# Side-chain swaps in a minibinder against a Pseudomonadota surface antigen domain-containing protein

The target is a surface antigen domain-containing protein from Pseudomonadota.

Target sequence: MPRRPFPSRRLALALAGAALLAATTPSFAYFRNVLASTIIGSMSETEVRSFTKAIGSALANTADNTPAQWTWPAKGRQPAIEATITPLESKTDAGQSCRRLQSELTRGSSKEQWTAWLCKQPSGEWKLRRLTQ

Starting binder: SAKEALDRAIEAIEKYLDRDEDDEDSEELEERAARALAEFVLEGERRRDREAVQEFLEFFFAFLGKRFRRVMKRALRYYDEALRRLQ

This is the structural model for those sequences.
Amino acid sequence: MPRRPFPSRRLALALAGAALLAATTPSFAYFRNVLASTIIGSMSETEVRSFTKAIGSALANTADNTPAQWTWPAKGRQPAIEATITPLESKTDAGQSCRRLQSELTRGSSKEQWTAWLCKQPSGEWKLRRLTQ
Amino acid sequence: SAKEALDRAIEAIEKYLDRDEDDEDSEELEERAARALAEFVLEGERRRDREAVQEFLEFFFAFLGKRFRRVMKRALRYYDEALRRLQ
């Protein structure tokens, strides 16, 4: 994997938190706890559509190392979701334009960070790509 | 390996998500995706393969839609059943 997005300290803490929660049951699932505790995993369909649109805009329009902001306003008793979306790196891979994107999210007291590579497809859409080592 | 199970899970999930919800194959594809994902989760945890788990988390756009969340929920049920059998 080239330049694997390293889990952020927050992602590593979430995985460690899942492991800590499983300390009383050694076979407890890291994966299950990470997803259940994430802001991304808790988003509604409408929130996801808005966030995904912001991701696409950042990929198309935002320079490397320049943060773009996205906010989903608080509604009723749901806290606002805020994201700082930052393209970190751009390169061409197999003829495709690819960008490594960091998203830093907060919701209430929860914080998390995700980093992934996305590449522009011939259709114009951006898809996650697992870049080979 | 966990990475081979990840490849199979992603392929099955993408195939399911590429079909319309009303497609007659949709239930079968959802089932296949859920079972492949459960196998990946079991293999990744058995092997403690953090790199494979990180690769899956980087696939987060596929995981945001309502249809994928149904696959996840079903996969977690299969995972829980598998854990009970191992006790």

All structures and effects on binding described here are computed predictions, and none has been tested experimentally.

## 1. Positions 61 and 76

The starting binder, the initial reference, has no reliable pose from which to read contacts. Swapping F to T at position 61 and L to W at position 76 gives a predicted loss. The variant also lacks a dependable pose, leaving the cause unclear.

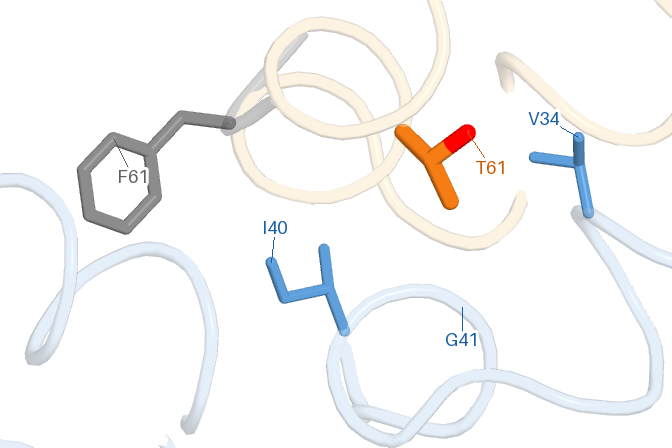
F to T at position 61 near target V34, I40 and G41, with the old side chain gray, the new one orange and target residues blue. Only one of the repeated predictions is pictured each time, with dashes for its possible hydrogen bonds; the text counts only contacts that most of the models share.

## 2. Positions 45 and 80

This variant swaps E to Y at position 45 and D to R at position 80, neither with assignable contacts. A predicted loss follows, and the placement remains too uncertain to explain it.

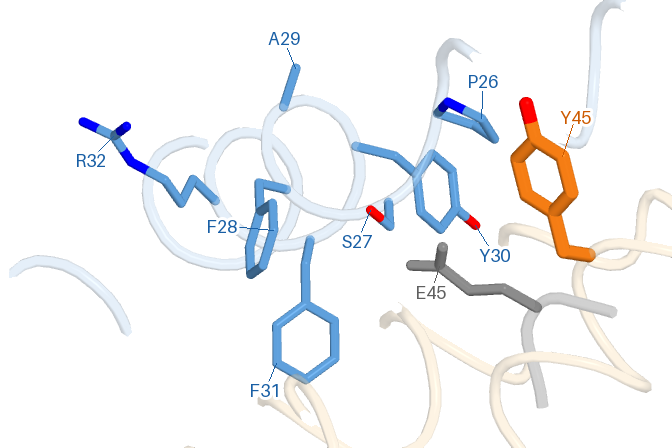
E to Y at position 45, beside target residues P26 to R32.

## 3. Position 45

The same unplaced reference receives E to D at position 45, in helix 2. The result is a predicted gain, and the variant becomes the reference. In a now credible pose, binder D45 lies against target F28 and hydrogen-bonds to the backbone of target Y30 and F31. The shorter side chain probably positions its carboxylate better for these amides.

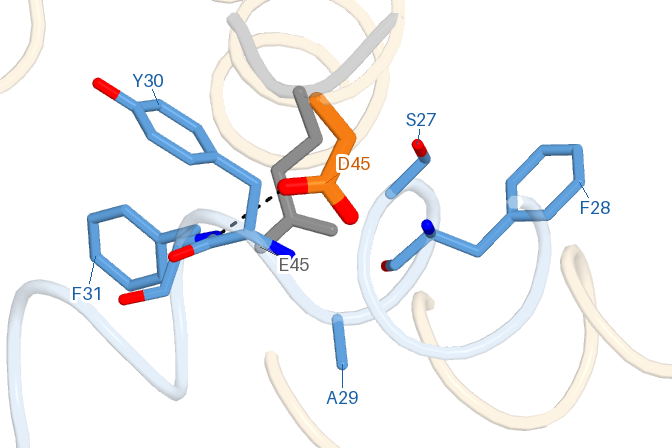
E to D at position 45, with target F28, Y30 and F31.

## 4. Positions 44 and 55

The swaps are G to M at position 44, which grazes target Y30, and E to D at position 55, which forms a salt bridge with target R130. The predicted loss is large, and the pose becomes unreliable. Crowding beside binder D45 or a shortened reach toward the arginine could be responsible.

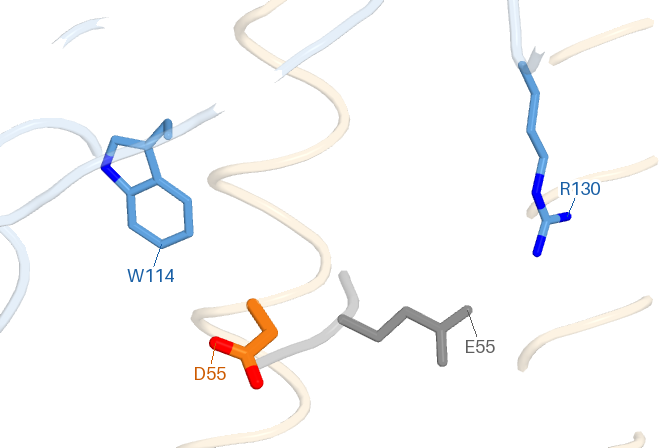
E to D at position 55, with target W114 and R130.

## 5. Position 54

Q to Y at position 54 replaces a helix 3 residue that only brushes target W114. It brings a predicted gain and is kept. Binder Y54 rests on target V34 and W114, suggesting that a ring covers this nonpolar patch better than an amide. Elsewhere, binder L76 gains contact with target F31, while binder L64 loses its contact with target I40.

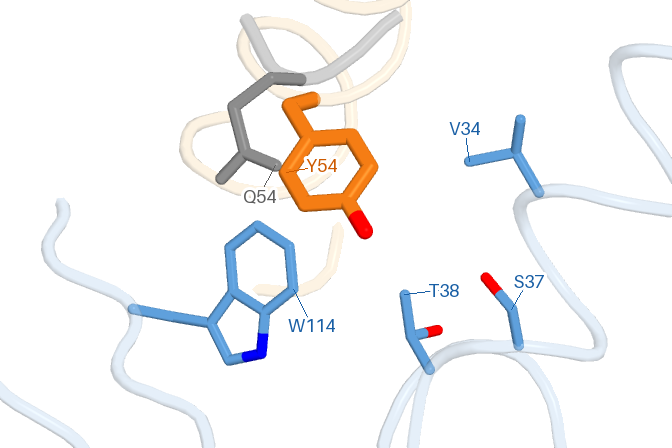
Q to Y at position 54, near target V34 and W114.

## 6. Positions 59 and 64

F to H at position 59 accompanies L to E at position 64; the original residues lightly touch target L128 and T52, respectively. A large predicted loss results, with no trustworthy pose. Both swaps add polarity, which may be costly where the interface excludes water.

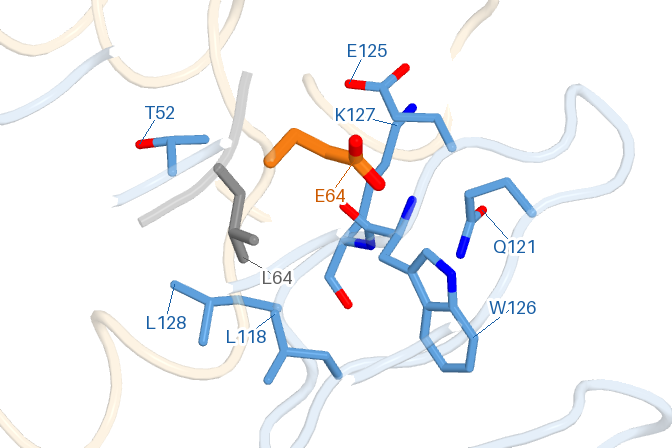
L to E at position 64, with target T52, W126 and L128 among the residues drawn.

## 7. Position 73

K to R at position 73 alters a helix 4 residue with no persistent target contact. Predicted binding is essentially unchanged, so the reference stands. Binder R73 forms a salt bridge with target E45, but the pose shifts and binder Q87 leaves target F28, possibly offsetting the benefit.

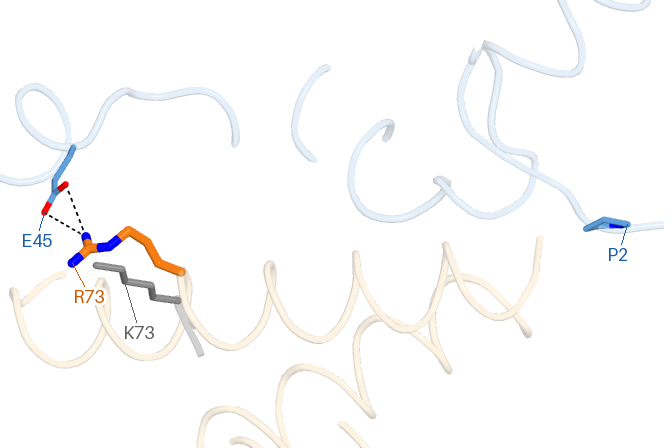
K to R at position 73, with target P2 and E45.

## 8. Position 14

In helix 1, E to D at position 14 shortens a side chain lacking a steady target partner. The swap is neutral in the prediction and is not retained. Binder D14 only skims target K127, consistent with a peripheral position.

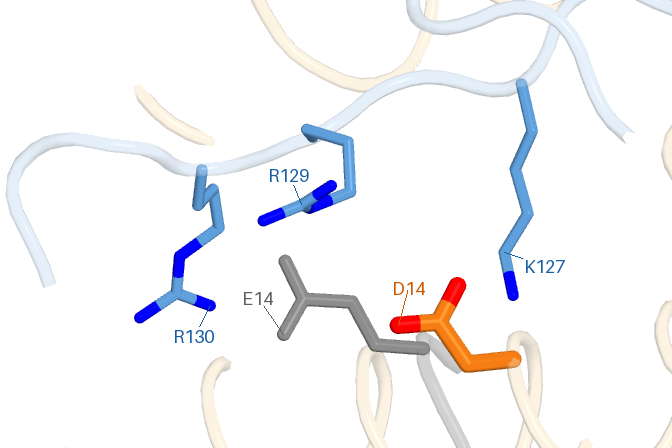
E to D at position 14, near target K127, R129 and R130.

## 9. Positions 50 and 69

This variant combines R to E at position 50, marginally touching target Y30, with R to L at position 69, marginally touching target V48 and R49. A predicted gain makes it the reference. Binder E50 still grazes target Y30, while binder L69 settles against target E45 and V48, and binder F60 gains target L35 and I40. Better nonpolar packing and less positive charge near target R49 may help, although the two swaps cannot be separated.

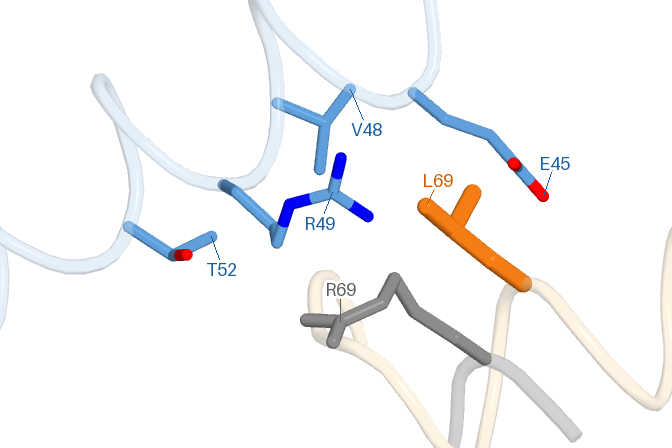
R to L at position 69, with target E45, V48, R49 and T52.

## 10. Positions 60 and 69

F to Y at position 60, which contacts target L35, I40 and G41, is paired with L to Y at position 69, which contacts target E45 and V48. The pair produces a predicted loss. Of those target partners, binder Y60 keeps only I40 and binder Y69 only E45. The larger, more polar tyrosines may fit this surface less well.

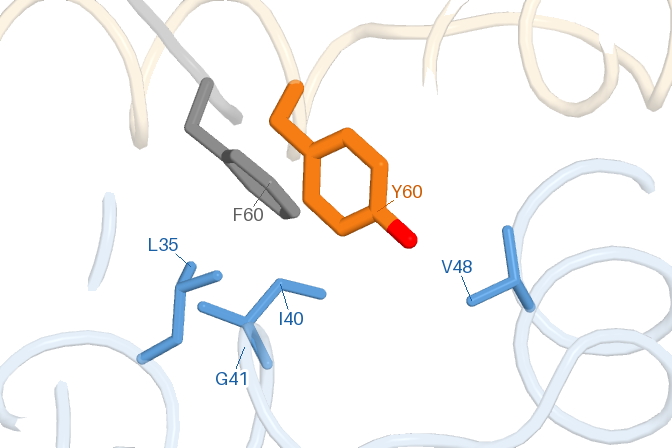
F to Y at position 60, near target L35, I40 and G41.

## 11. Positions 56 and 76

The swaps F to P at position 56 and L to M at position 76 replace residues resting on target F31 and R32, respectively. The variant suffers a large predicted loss and cannot be reliably placed. Proline plausibly disrupts helix 3, though the methionine may contribute.

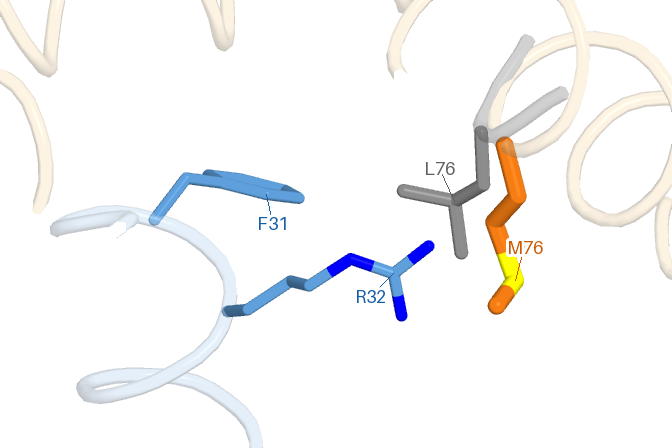
L to M at position 76, with target F31 and R32.

## 12. Positions 45 and 57

D to M at position 45 replaces the hydrogen-bond partner of target Y30 and F31, and L to W at position 57 enlarges a residue lying on target W114. There is a large predicted loss, without a credible pose. Methionine cannot reproduce the carboxylate's hydrogen bonding and tryptophan may be too bulky; either could account for the result.

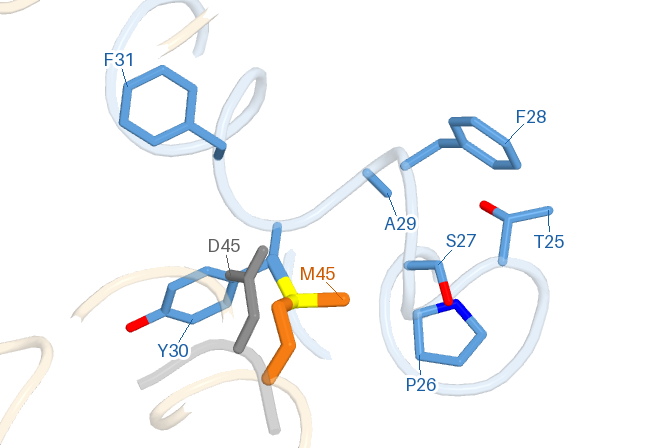
D to M at position 45, beside target residues T25 to F31.

## 13. Positions 44 and 64

G to F at position 44, which grazes target Y30, comes with L to I at position 64, which sits among target I40, V48, F51 and T52. The outcome is a predicted loss. Binder I64 retains most of that packing, and binder F44 reaches target Y30, F31 and V34. However, binder D45 loses its hydrogen bond to target Y30 and binder F40 leaves target F31, so the added ring may displace more useful contacts.

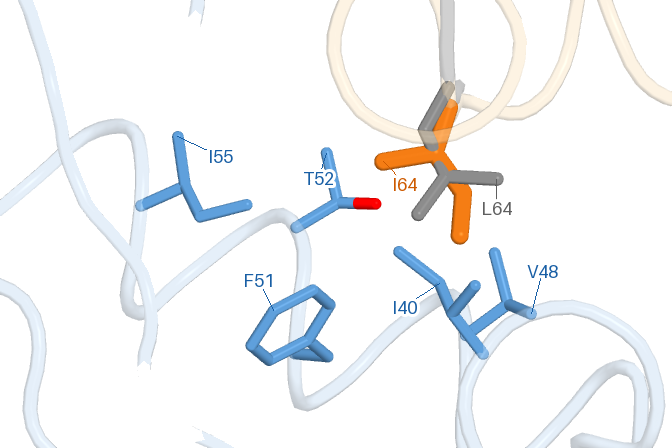
L to I at position 64, among target I40, V48, F51 and T52.

## 14. Position 58

E to L at position 58 changes a residue lying against target W114. This single swap causes a large predicted loss. The pose becomes uncertain, so no new contacts are available to explain why.

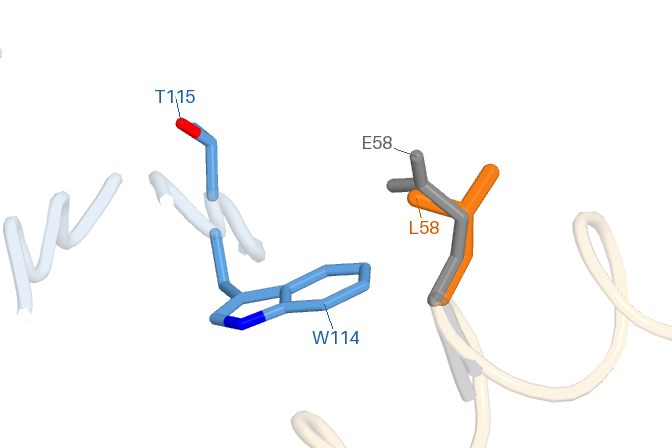
E to L at position 58, with target W114 and T115.

## 15. Positions 48 and 79

R to W at position 48, a loop site brushing target Y30, is combined with Y to M at position 79, which contacts target A29. Together they incur a large predicted loss and leave the placement unresolved. Either might disturb the target segment held by binder D45.

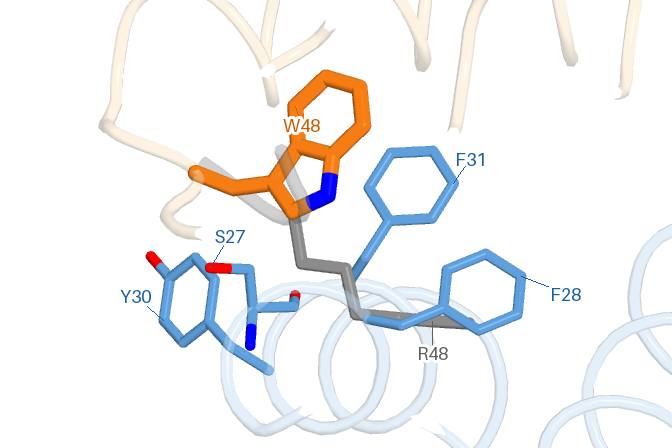
R to W at position 48, near target S27, F28, Y30 and F31.

## 16. Position 63

F to M at position 63 replaces a ring resting on target L128. The variant shows a predicted loss. Binder M63 keeps that contact, but the backbone of binder L17 loses a hydrogen bond to target K127, perhaps reflecting altered packing nearby.

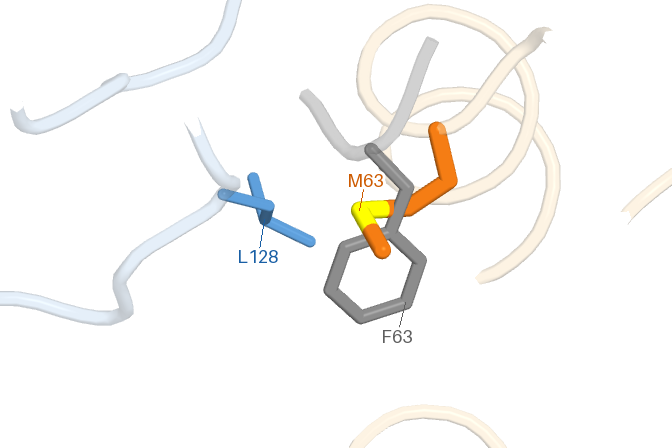
F to M at position 63, with target L128.

## 17. Positions 65 and 66

The swaps are G to S at position 65, in a loop skimming target T52, and K to V at position 66, which has no stable target contact. They yield a predicted gain and both enter the reference. Binder S65 lightly touches target V48 and T52, binder V66 lies against target E45 and R49, and binder R70 gains a salt bridge to target E45 despite approaching target R49. Closer engagement of this target helix is a likely reason, though neither swap is isolated.

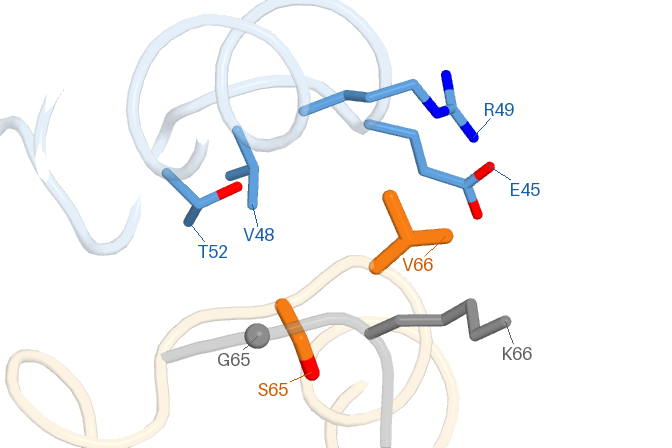
G to S at position 65 and K to V at position 66, with target E45, V48, R49 and T52.

## 18. Positions 58 and 63

E to L at position 58, which contacts target W114, now joins F to M at position 63, which contacts target K127 and L128. Although each was unfavorable alone in the previous reference, together they give a predicted gain and are carried forward. Binder L58 loosely touches target W114, T115 and A116, and binder M63 keeps both partners. These contacts do not explain the reversal, which may depend on the pairing or on the changes at binder positions 65 and 66.

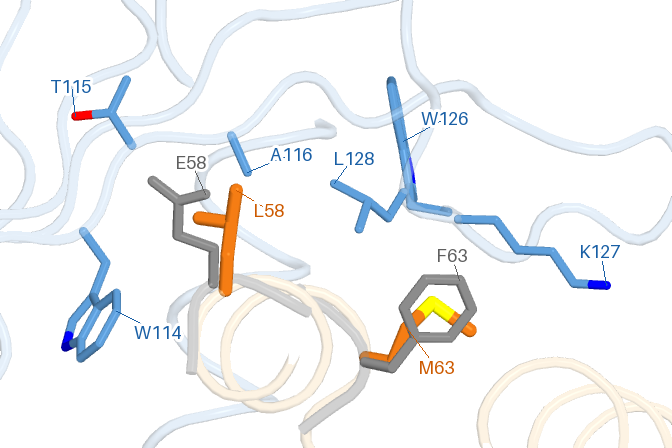
E to L at position 58 and F to M at position 63, with target W114 to A116 and W126 to L128.

## 19. Position 57

L to Y at position 57 replaces a side chain seated on target W114. The predicted loss is large, and the reference is retained. Binder Y57 instead contacts target T38 and hydrogen-bonds to target E112, suggesting that a large aromatic ring does not fit the leucine's site.

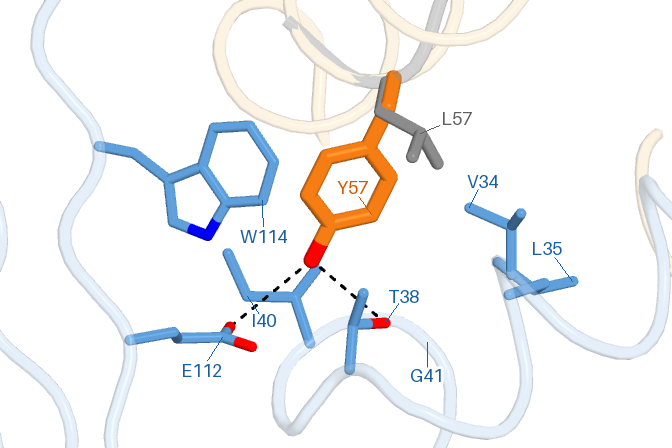
L to Y at position 57, near target T38, E112 and W114.

## Final design and target preferences

The best design is variant 18, with a confidently modeled interface and a large predicted gain over the start.

Final binder: SAKEALDRAIEAIEKYLDRDEDDEDSEELEERAARALAEFVLEGDRRRDEEAVYEFLLFFFAMLSVRFLRVMKRALRYYDEALRRLQ

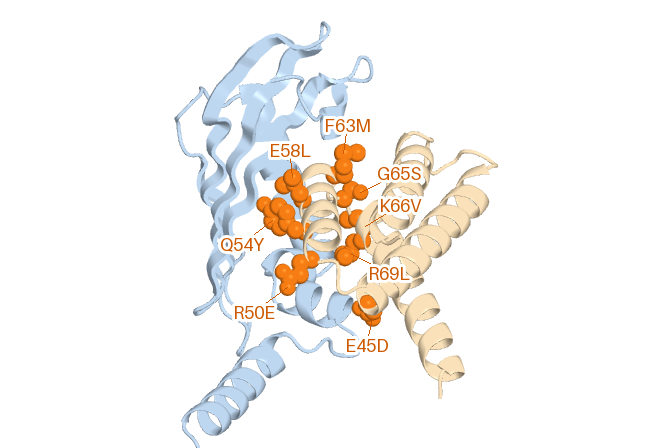
The final complex, with the target pale blue, the binder pale orange and side chains that differ from the start as orange spheres.

The predictions favor a largely nonpolar binder face centered on helix 3. Binder Y54, L57 and F61 cover target W114; binder F40, F56, M72 and L76 surround target F31; and binder F59, A62 and M63 meet target L128. Binder F60 rests on target I40, while the aliphatic binder residues L64, V66 and L69 follow the target helix from E45 to T52.

Among polar contacts, the clearest preference is a short carboxylate at binder position 45, facing the backbone of target Y30 and F31. Complementary charges border the interface, with binder D18, E55 and D80 pairing with target K127, R130 and R32, respectively, and binder R70 and K73 with target E45.

The predictions disfavor large aromatics at binder position 57. Paired swaps also argue, less directly, against bulk at position 44, proline in helix 3 and more polar residues at positions 59 to 61 or 64. Preferences at binder positions 58 and 63 appear to depend on the surrounding sequence, so those sites are best evaluated together.